A nanobody against mannose-6-phosphate isomerase

The target is a bacterial protein annotated as mannose-6-phosphate isomerase. Its binding site is a patch of loops and adjoining strands, where alanine, glycine and proline lie among polar and charged residues. The binder is a 123-residue nanobody.

Target sequence: MQRVVVANQARFAAEKMQKVPLFESGRFFCDLYCLAPGQSQRVHSHAESDKVYYVLSGRATIQVGGEVDEVDAGIAVLAPAGLAHGVDNRTAGPVTLLVFMAPRPEHG

Starting binder sequence: EVQLLESGGGEVQPGGSLRLSCAASGFTFSSYHMSWYRQAPGKQREWVSTIDDDGSAYYAESVKGRFTISRDNAKNTLYLQMSSLRAEDTAVYYCAKLKLGGFFVEDEGLLYWGQGTLVTVKP

Here is the predicted structure of the unmutated complex.
């Protein structure tokens, strides 16, 4: 079996949030997002792919469509295909998220 | 203008201790989160610790239990007490002030930086 100790993969850099690949196949990928205090993933959308944000540690501020909410660890959020979405870390602590996307965004 | 000046770096043996200081000016120090970052040779600058304006402290897992961040708002000074130092802690350490600004925007200019202080843990 392929497995990884997710907590050991977390990395935080000053320049921007970090996306650490964990698993992928022809059908999906799964990343660990690591946001140091004040970092963000900018708002964007995927026309044909759904994204799940699962907050592993800290408190993330997540936008999906026109909605924005603070999301504690242990809560998962669906960003459906076509909807704008993004993540802020507005806290003084680190935020990590497990992120799944399916199908993989296929764009050349 | 925002100025951050780190001091207290030096050479130390493994298991040793150092206390870093950062003198801050040009802003209302007590109103901001303050952070320490570090950069080892050939690596990206990585987050170490943050203390918020109410004194709550947060740490990277690699330093938790060994480093203690603190602040003295009356002296506009940020501190990092480092103990149980390891070779992996060798880096230039930077004091950083978080800019408040654009939400949901990836921006490389989110932090103001000091010039850094070198910490060397001898093998």
């Amino acid at each position: 079996m392929q497995r990884v100790v997710v907590a050991n993969q977390a990395r935080f850099a000053a320049e921007k949030m970090q996306k650490v690949p964990l698993f992928e196949s022809g059908r999906f990928f799964c990343d660990l997002y690591c946001l140091a205090p004040g970092q963000s993933q900018r708002v964007h959308s995927h026309a044909e792919s759904d994204k799940v944000y699962y907050v592993l540690s800290g408190r993330a501020t997540i936008q999906v469509g026109g909605e924005v909410d603070e999301v504690d660890a242990g809560i998962a959020v669906l960003a459906p295909a076509g909807l704008a979405h993004g993540v802020d870390n507005r806290t003084a602590g680190p935020v990590t998220l497990l992120v799944f996307m399916a199908p993989r965004p296929e764009h050349g | 203008e925002v100025q951050l000046l780190e001091s207290g770096g030096g050479e130390v043996q493994p298991g040793g201790s150092l206390r870093l200081s950062c003198a801050a000016s040009g802003f209302t120090f007590s109103s901001y989160h303050m952070s320490w970052y570090r950069q080892a040779p050939g690596k990206q600058r990585e987050w170490v610790s943050t203390i918020d304006d109410d004194g709550s402290a947060y740490y990277a897992e690699s330093v938790k239990g060994r480093f203690t961040i603190s602040r003295d708002n009356a002296k506009n000074t940020l501190y990092l007490q480092m103990s149980s130092l390891r070779a992996e802690d060798t880096a230039v350490y930077y004091c950083a002030k978080l800019k408040l600004g654009g939400f949901f925007v990836e921006d490389e200019g989110l932090l103001y930086w000091g010039q850094g202080t070198l910490v060397t843990v001898k093998p």

All structures and outcomes here are computed predictions, untested by experiment. Numbering runs sequentially along each chain and follows no antibody scheme.

At the start, the binder's framework residues Arg45 and Trp47 form backbone hydrogen bonds with target Ala14 and Phe12, respectively. Of the binder's three variable loops, CDR1 and CDR2 gather around target Ala92, while CDR3 reaches target Gly38, Asp88 and Arg90.

Design 1. Y58H replaces a CDR2 tyrosine that lies against target Ala92, Gly93 and Pro94. Modelled against the target, the variant shows a loss in affinity and is set aside. It cannot be placed reliably, but the smaller, more polar ring may cover this loop less well.

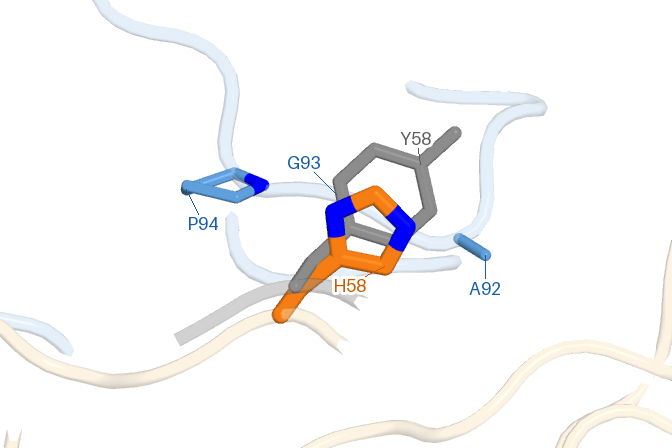
Y58H beside target Ala92, Gly93 and Pro94, with the old side chain gray, the new one orange and target residues blue. These views use one predicted model apiece and draw its polar contacts as dashes; the text counts only contacts that most of the models share.

Design 2. H33F changes a CDR1 histidine that rests on target Ala92. When it is applied, predicted binding strengthens greatly, making this the best design so far. Phe33 covers target Thr91 as well as Ala92, and a nonpolar ring probably suits their methyl groups. Elsewhere, binder Glu108 meets target Glu15, and binder Leu98 leaves target Gly38.

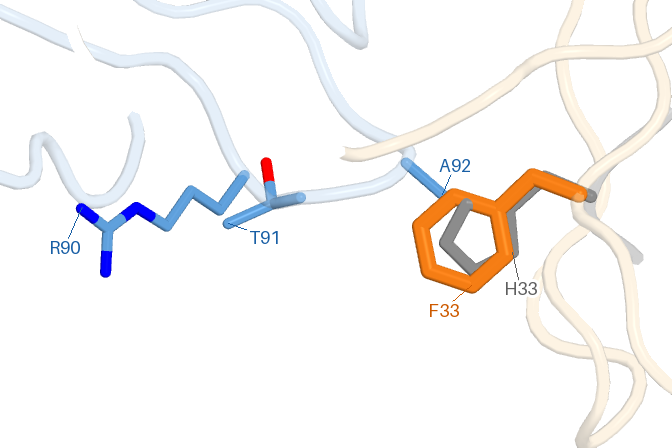
H33F with target Arg90, Thr91 and Ala92.

Design 3. L98D puts aspartate in place of a CDR3 leucine that sits against target Pro37. As a variant of the best design so far, it is predicted to be a much weaker binder and is dropped. No dependable structure emerges, though pressing a charge against a proline ring would likely cost hydration and lose nonpolar contact.

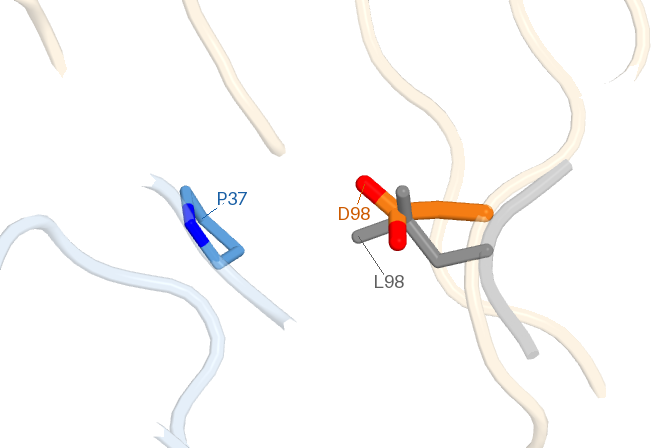
L98D next to target Pro37.

Design 4. L100H alters a CDR3 leucine that only grazes target Gly38 and Arg90. With it in place, the nanobody is expected to bind far worse, so leucine stays. The variant's placement is uncertain, and the light original contacts do not explain so large a loss.

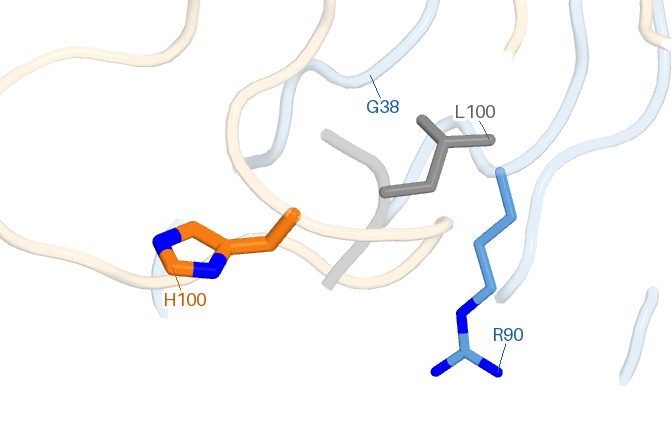
L100H laid onto the earlier design's pose, near target Gly38 and Arg90.

Design 5. F103D and F104R put charges in place of two CDR3 rings. Phe103 touches target Arg90, while Phe104 lies among target Val43, Ile62, Val68, Val87 and their neighbours, its backbone hydrogen-bonded to target Val43 and Asp88. The model suggests that the pair leaves affinity far lower than before, and neither is kept. Neither new residue holds a contact, and binder Leu98 loses target Pro37, although binder Gln44 gains a hydrogen bond to target Gln18. Lost aromatic packing is a likely cause, but the two changes cannot be separated.

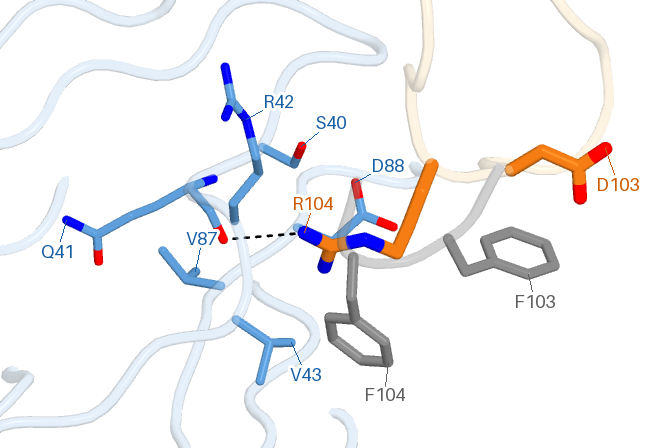
F103D and F104R near target Ser40 to Val43, Val87 and Asp88, with the old binder laid onto the new pose.

Design 6. F33L and F103P replace the ring on target Thr91 and Ala92 and the ring on target Arg90. The variant shows a large loss in computed affinity and is discarded. Leu33 keeps only target Ala92, and Pro103 just brushes target Asp88 and Arg90. Thinner packing at either position could be responsible.

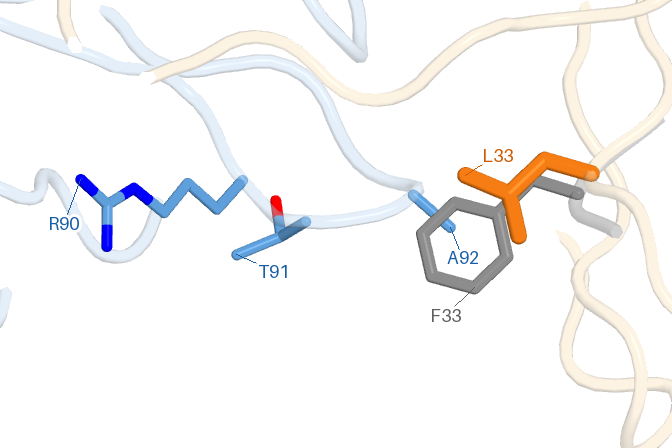
F33L with target Arg90, Thr91 and Ala92.

Design 7. G101P and V105D change a CDR3 glycine with no lasting contact and a valine that skims target Ser40. When both are applied, binding is predicted to strengthen, and they join H33F in the best design so far. Pro101 now rests on target Arg90, and Asp105 lightly touches target Ser40, Arg42 and Asp88. Binder Phe103 gives up target Arg90, and binder Phe104 loses its backbone bond to target Val43. Proline may stiffen the loop and aspartate may suit the nearby arginine, but neither is tested alone here.

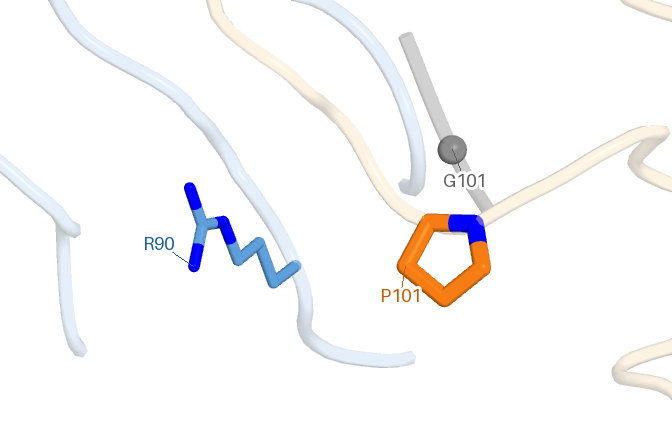
G101P beside target Arg90.

Design 8. L98Y enlarges the leucine on target Pro37. Compared with the best design so far, this is a much weaker binder in the model, and leucine is retained. Tyr98 reaches target Pro37 and Gly38, and binder Tyr58 picks up target Pro94. These added contacts do not explain the loss, though the rigid ring may fit awkwardly.

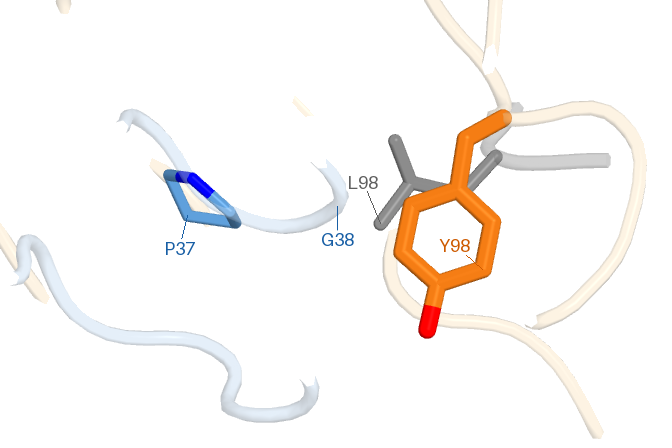
L98Y with target Pro37 and Gly38.

Design 9. F33Q swaps the ring on target Thr91 and Ala92 for a flexible amide. With glutamine there, the nanobody is expected to bind far worse, and the change is dropped. The model finds no convincing arrangement, perhaps because an amide is a poor substitute for a flat nonpolar face.

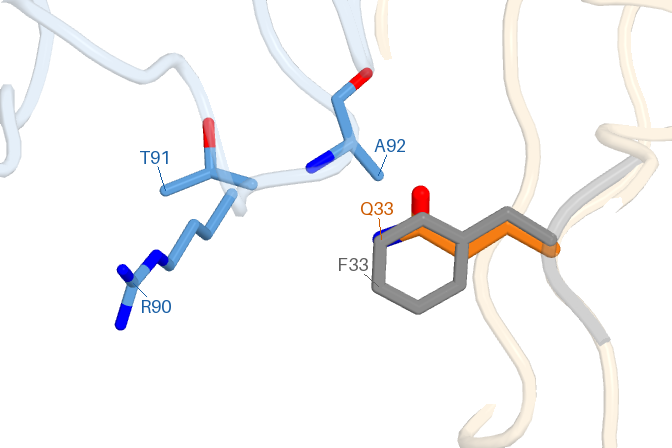
F33Q laid onto the earlier design's pose, near target Arg90, Thr91 and Ala92.

Design 10. E108Y replaces a CDR3 glutamate that by now has no stable contact. The model suggests that affinity stays about where it was, and the change is not carried forward. Tyr108 leans on target Glu15, so a new contact need not bring a benefit.

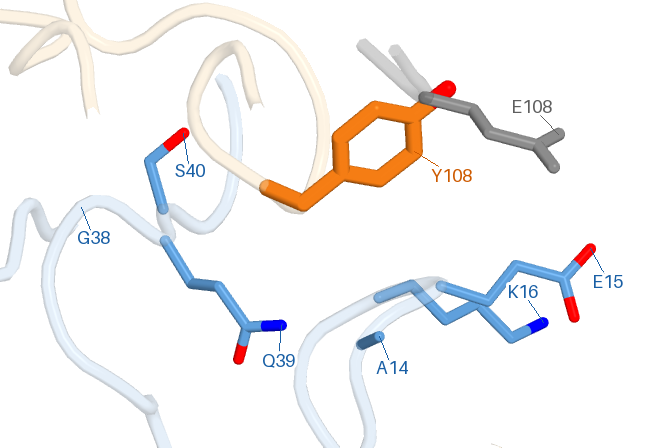
E108Y near target Ala14 to Lys16 and Gly38 to Ser40, with the old binder laid onto the new pose.

Design 11. T50L changes a CDR2 threonine that touches both Pro37 and Ala92 of the target. The variant has a large predicted loss in affinity, so threonine stays. No reliable complex results, and leucine may simply be too long for the space between these two target loops.

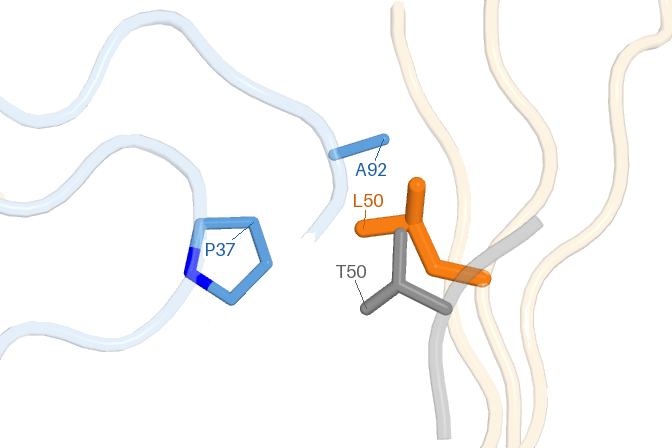
T50L with target Pro37 and Ala92.

Design 12. P101E exchanges the proline on target Arg90 for glutamate. When it is applied, modelled binding weakens, and proline is kept. Glu101 forms no lasting contact despite the arginine's opposite charge, while binder Phe103 gains target Asp88. Proline's shape or rigidity appears to be worth more here than a possible salt bridge.

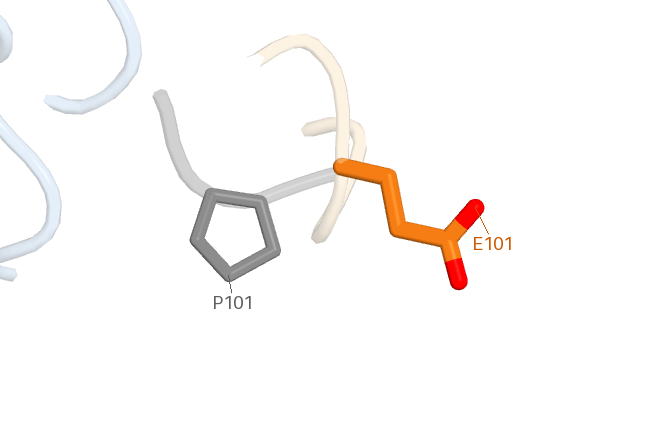
P101E with the old binder laid onto the new pose and no target residue close enough to draw.

Design 13. T50F and G102Q alter the threonine on target Pro37 and Ala92 and a CDR3 glycine whose backbone hydrogen-bonds to target Arg90. This variant is predicted to be a far weaker binder and is set aside. Its contacts cannot be read with confidence. Crowding at position 50 would agree with T50L, but the glutamine may also contribute.

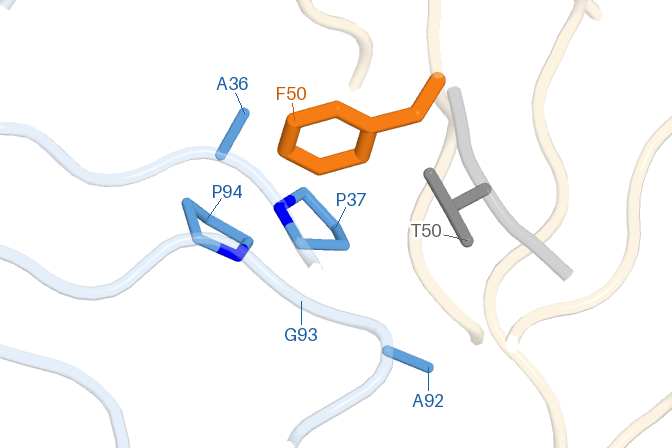
T50F among target Ala36, Pro37, Ala92, Gly93 and Pro94.

Design 14. F33Y adds a hydroxyl to the ring on target Thr91 and Ala92. With it in place, the nanobody is expected to bind worse, so phenylalanine remains. Tyr33 holds target Ala92 but loses Thr91, possibly because the ring shifts to accommodate its polar tip.

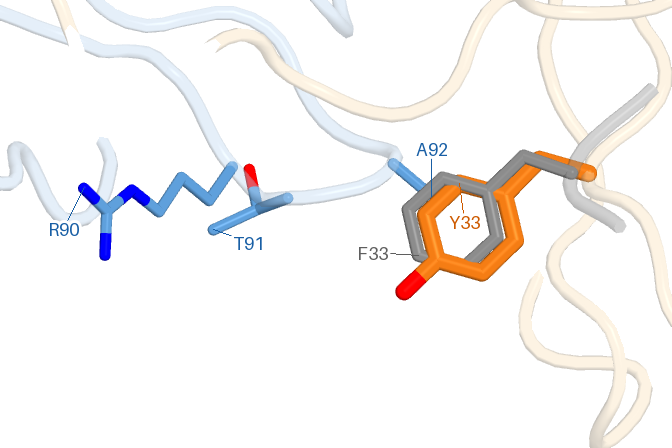
F33Y with target Arg90, Thr91 and Ala92.

Design 15. F33N puts a short amide in place of the same ring on target Thr91 and Ala92. The model suggests that this leaves affinity far lower, and it is not kept. As with glutamine, there is no trustworthy placement, which again points to a preference for a broad nonpolar side chain.

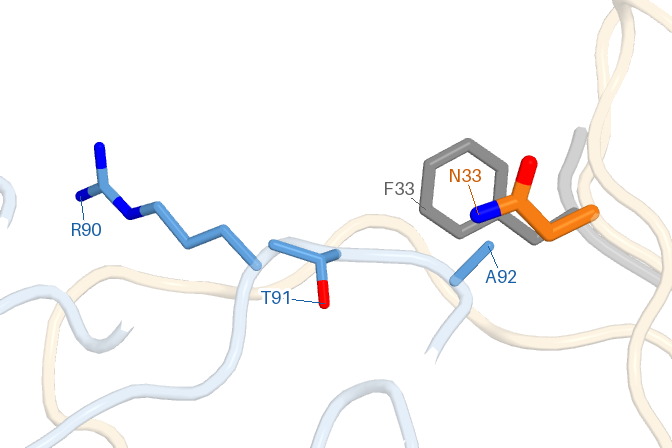
F33N with target Arg90, Thr91 and Ala92.

Design 16. F104Y and E106I change the ring lodged near target Val43, Ile62 and Val87 and a CDR3 glutamate lying against target Arg42. The variant shows a large loss in predicted affinity and is discarded. Neither Tyr104 nor Ile106 stays in contact. The hydroxyl may suit that largely nonpolar patch poorly, or removing the acid near an arginine may be costly.

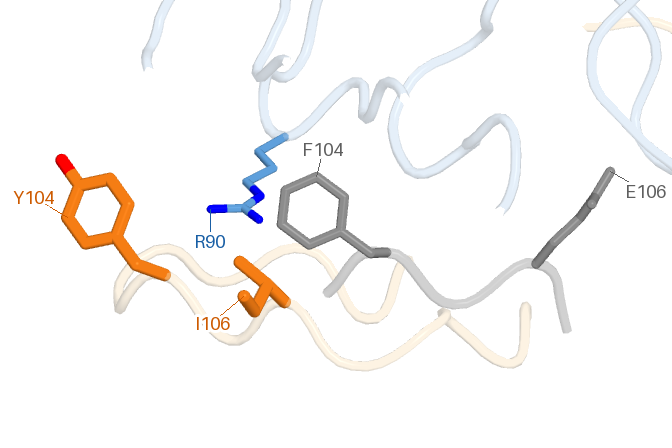
F104Y and E106I with target Arg90, the old binder laid onto the new pose.

Design 17. G102T replaces the glycine whose backbone bonds to target Arg90. When it is applied, binding is predicted to strengthen, and this becomes the best design so far. Thr102 only brushes target Asp88 and Arg90, without the hydrogen bond, while binder Pro101 gains contact with target Asp88. The benefit may be indirect, with the branched residue restricting the loop's shape.

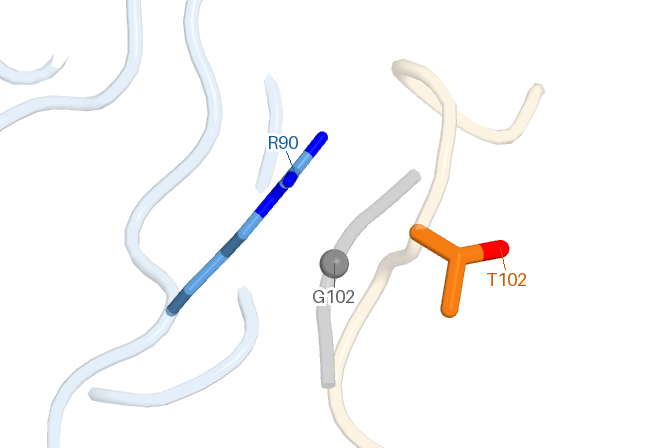
G102T near target Arg90, with the old binder laid onto the new pose.

Design 18. E106D shortens a glutamate that now only skims target Arg42. The variant is modelled as about as effective a binder as the best design so far, which stays unchanged. Asp106 grazes target Ser40 instead, and trading one marginal contact for another while keeping the charge probably matters little.

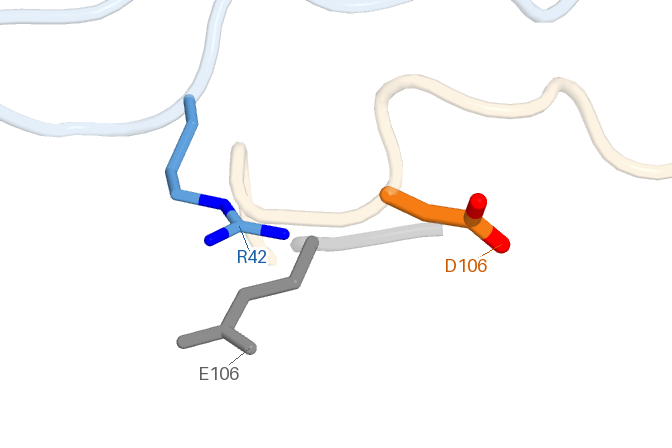
E106D beside target Arg42.

Design 19. D52L and G109S change a CDR2 aspartate lightly touching target Ala92 and a CDR3 glycine lightly touching target Gly38 and Gln39. With both in place, the nanobody is expected to bind far worse, and neither is kept. The model settles on no reliable structure, and those faint contacts do not reveal which change matters or why.

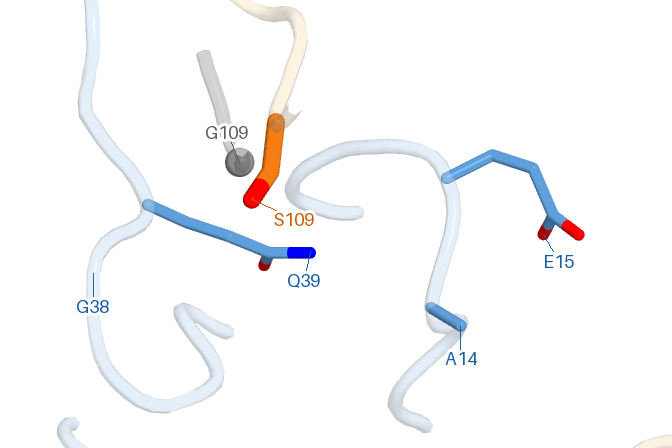
G109S near target Ala14, Glu15, Gly38 and Gln39.

The best design overall is design 17, which carries H33F, G101P, G102T and V105D. It is predicted to bind far better than the starting nanobody, and its interface is modelled with confidence.

Final binder sequence: EVQLLESGGGEVQPGGSLRLSCAASGFTFSSYFMSWYRQAPGKQREWVSTIDDDGSAYYAESVKGRFTISRDNAKNTLYLQMSSLRAEDTAVYYCAKLKLPTFFDEDEGLLYWGQGTLVTVKP

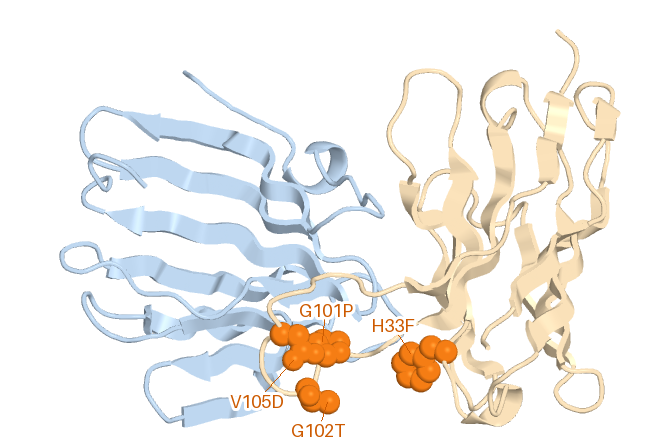
The final complex, with the target pale blue, the binder pale orange and side chains that differ from the start as orange spheres.

The predictions favor a binder that covers the target's small loop residues with closely fitted, mostly nonpolar side chains. The framework, never varied here, supplies much of the contact. Binder Tyr37, Arg45 and Trp113 surround target Ala14, binder Gln44 meets target Ala13 and Gln18, and binder Trp47 spans target Phe12, Ala36, Pro37 and Pro94. Around target Ala92 and Pro37, the preferred binder residues are phenylalanine at 33, a compact threonine at 50, tyrosine at 58 and leucine at 98.

Near target Asp88 and Arg90, the predictions favor binder Leu100, Pro101 and Thr102, probably in part for the shape they give CDR3. Binder Asp105 accompanies them, though its own contribution is unknown. Binder Phe103 and Phe104 are not among the final steady contacts, yet every paired change that removes either fares far worse, so keeping them is prudent. The predictions argue against polar side chains at binder position 33, extra bulk at 50, histidine at 58 or 100, an acid or a large ring at 98, and trading Pro101 for an acid.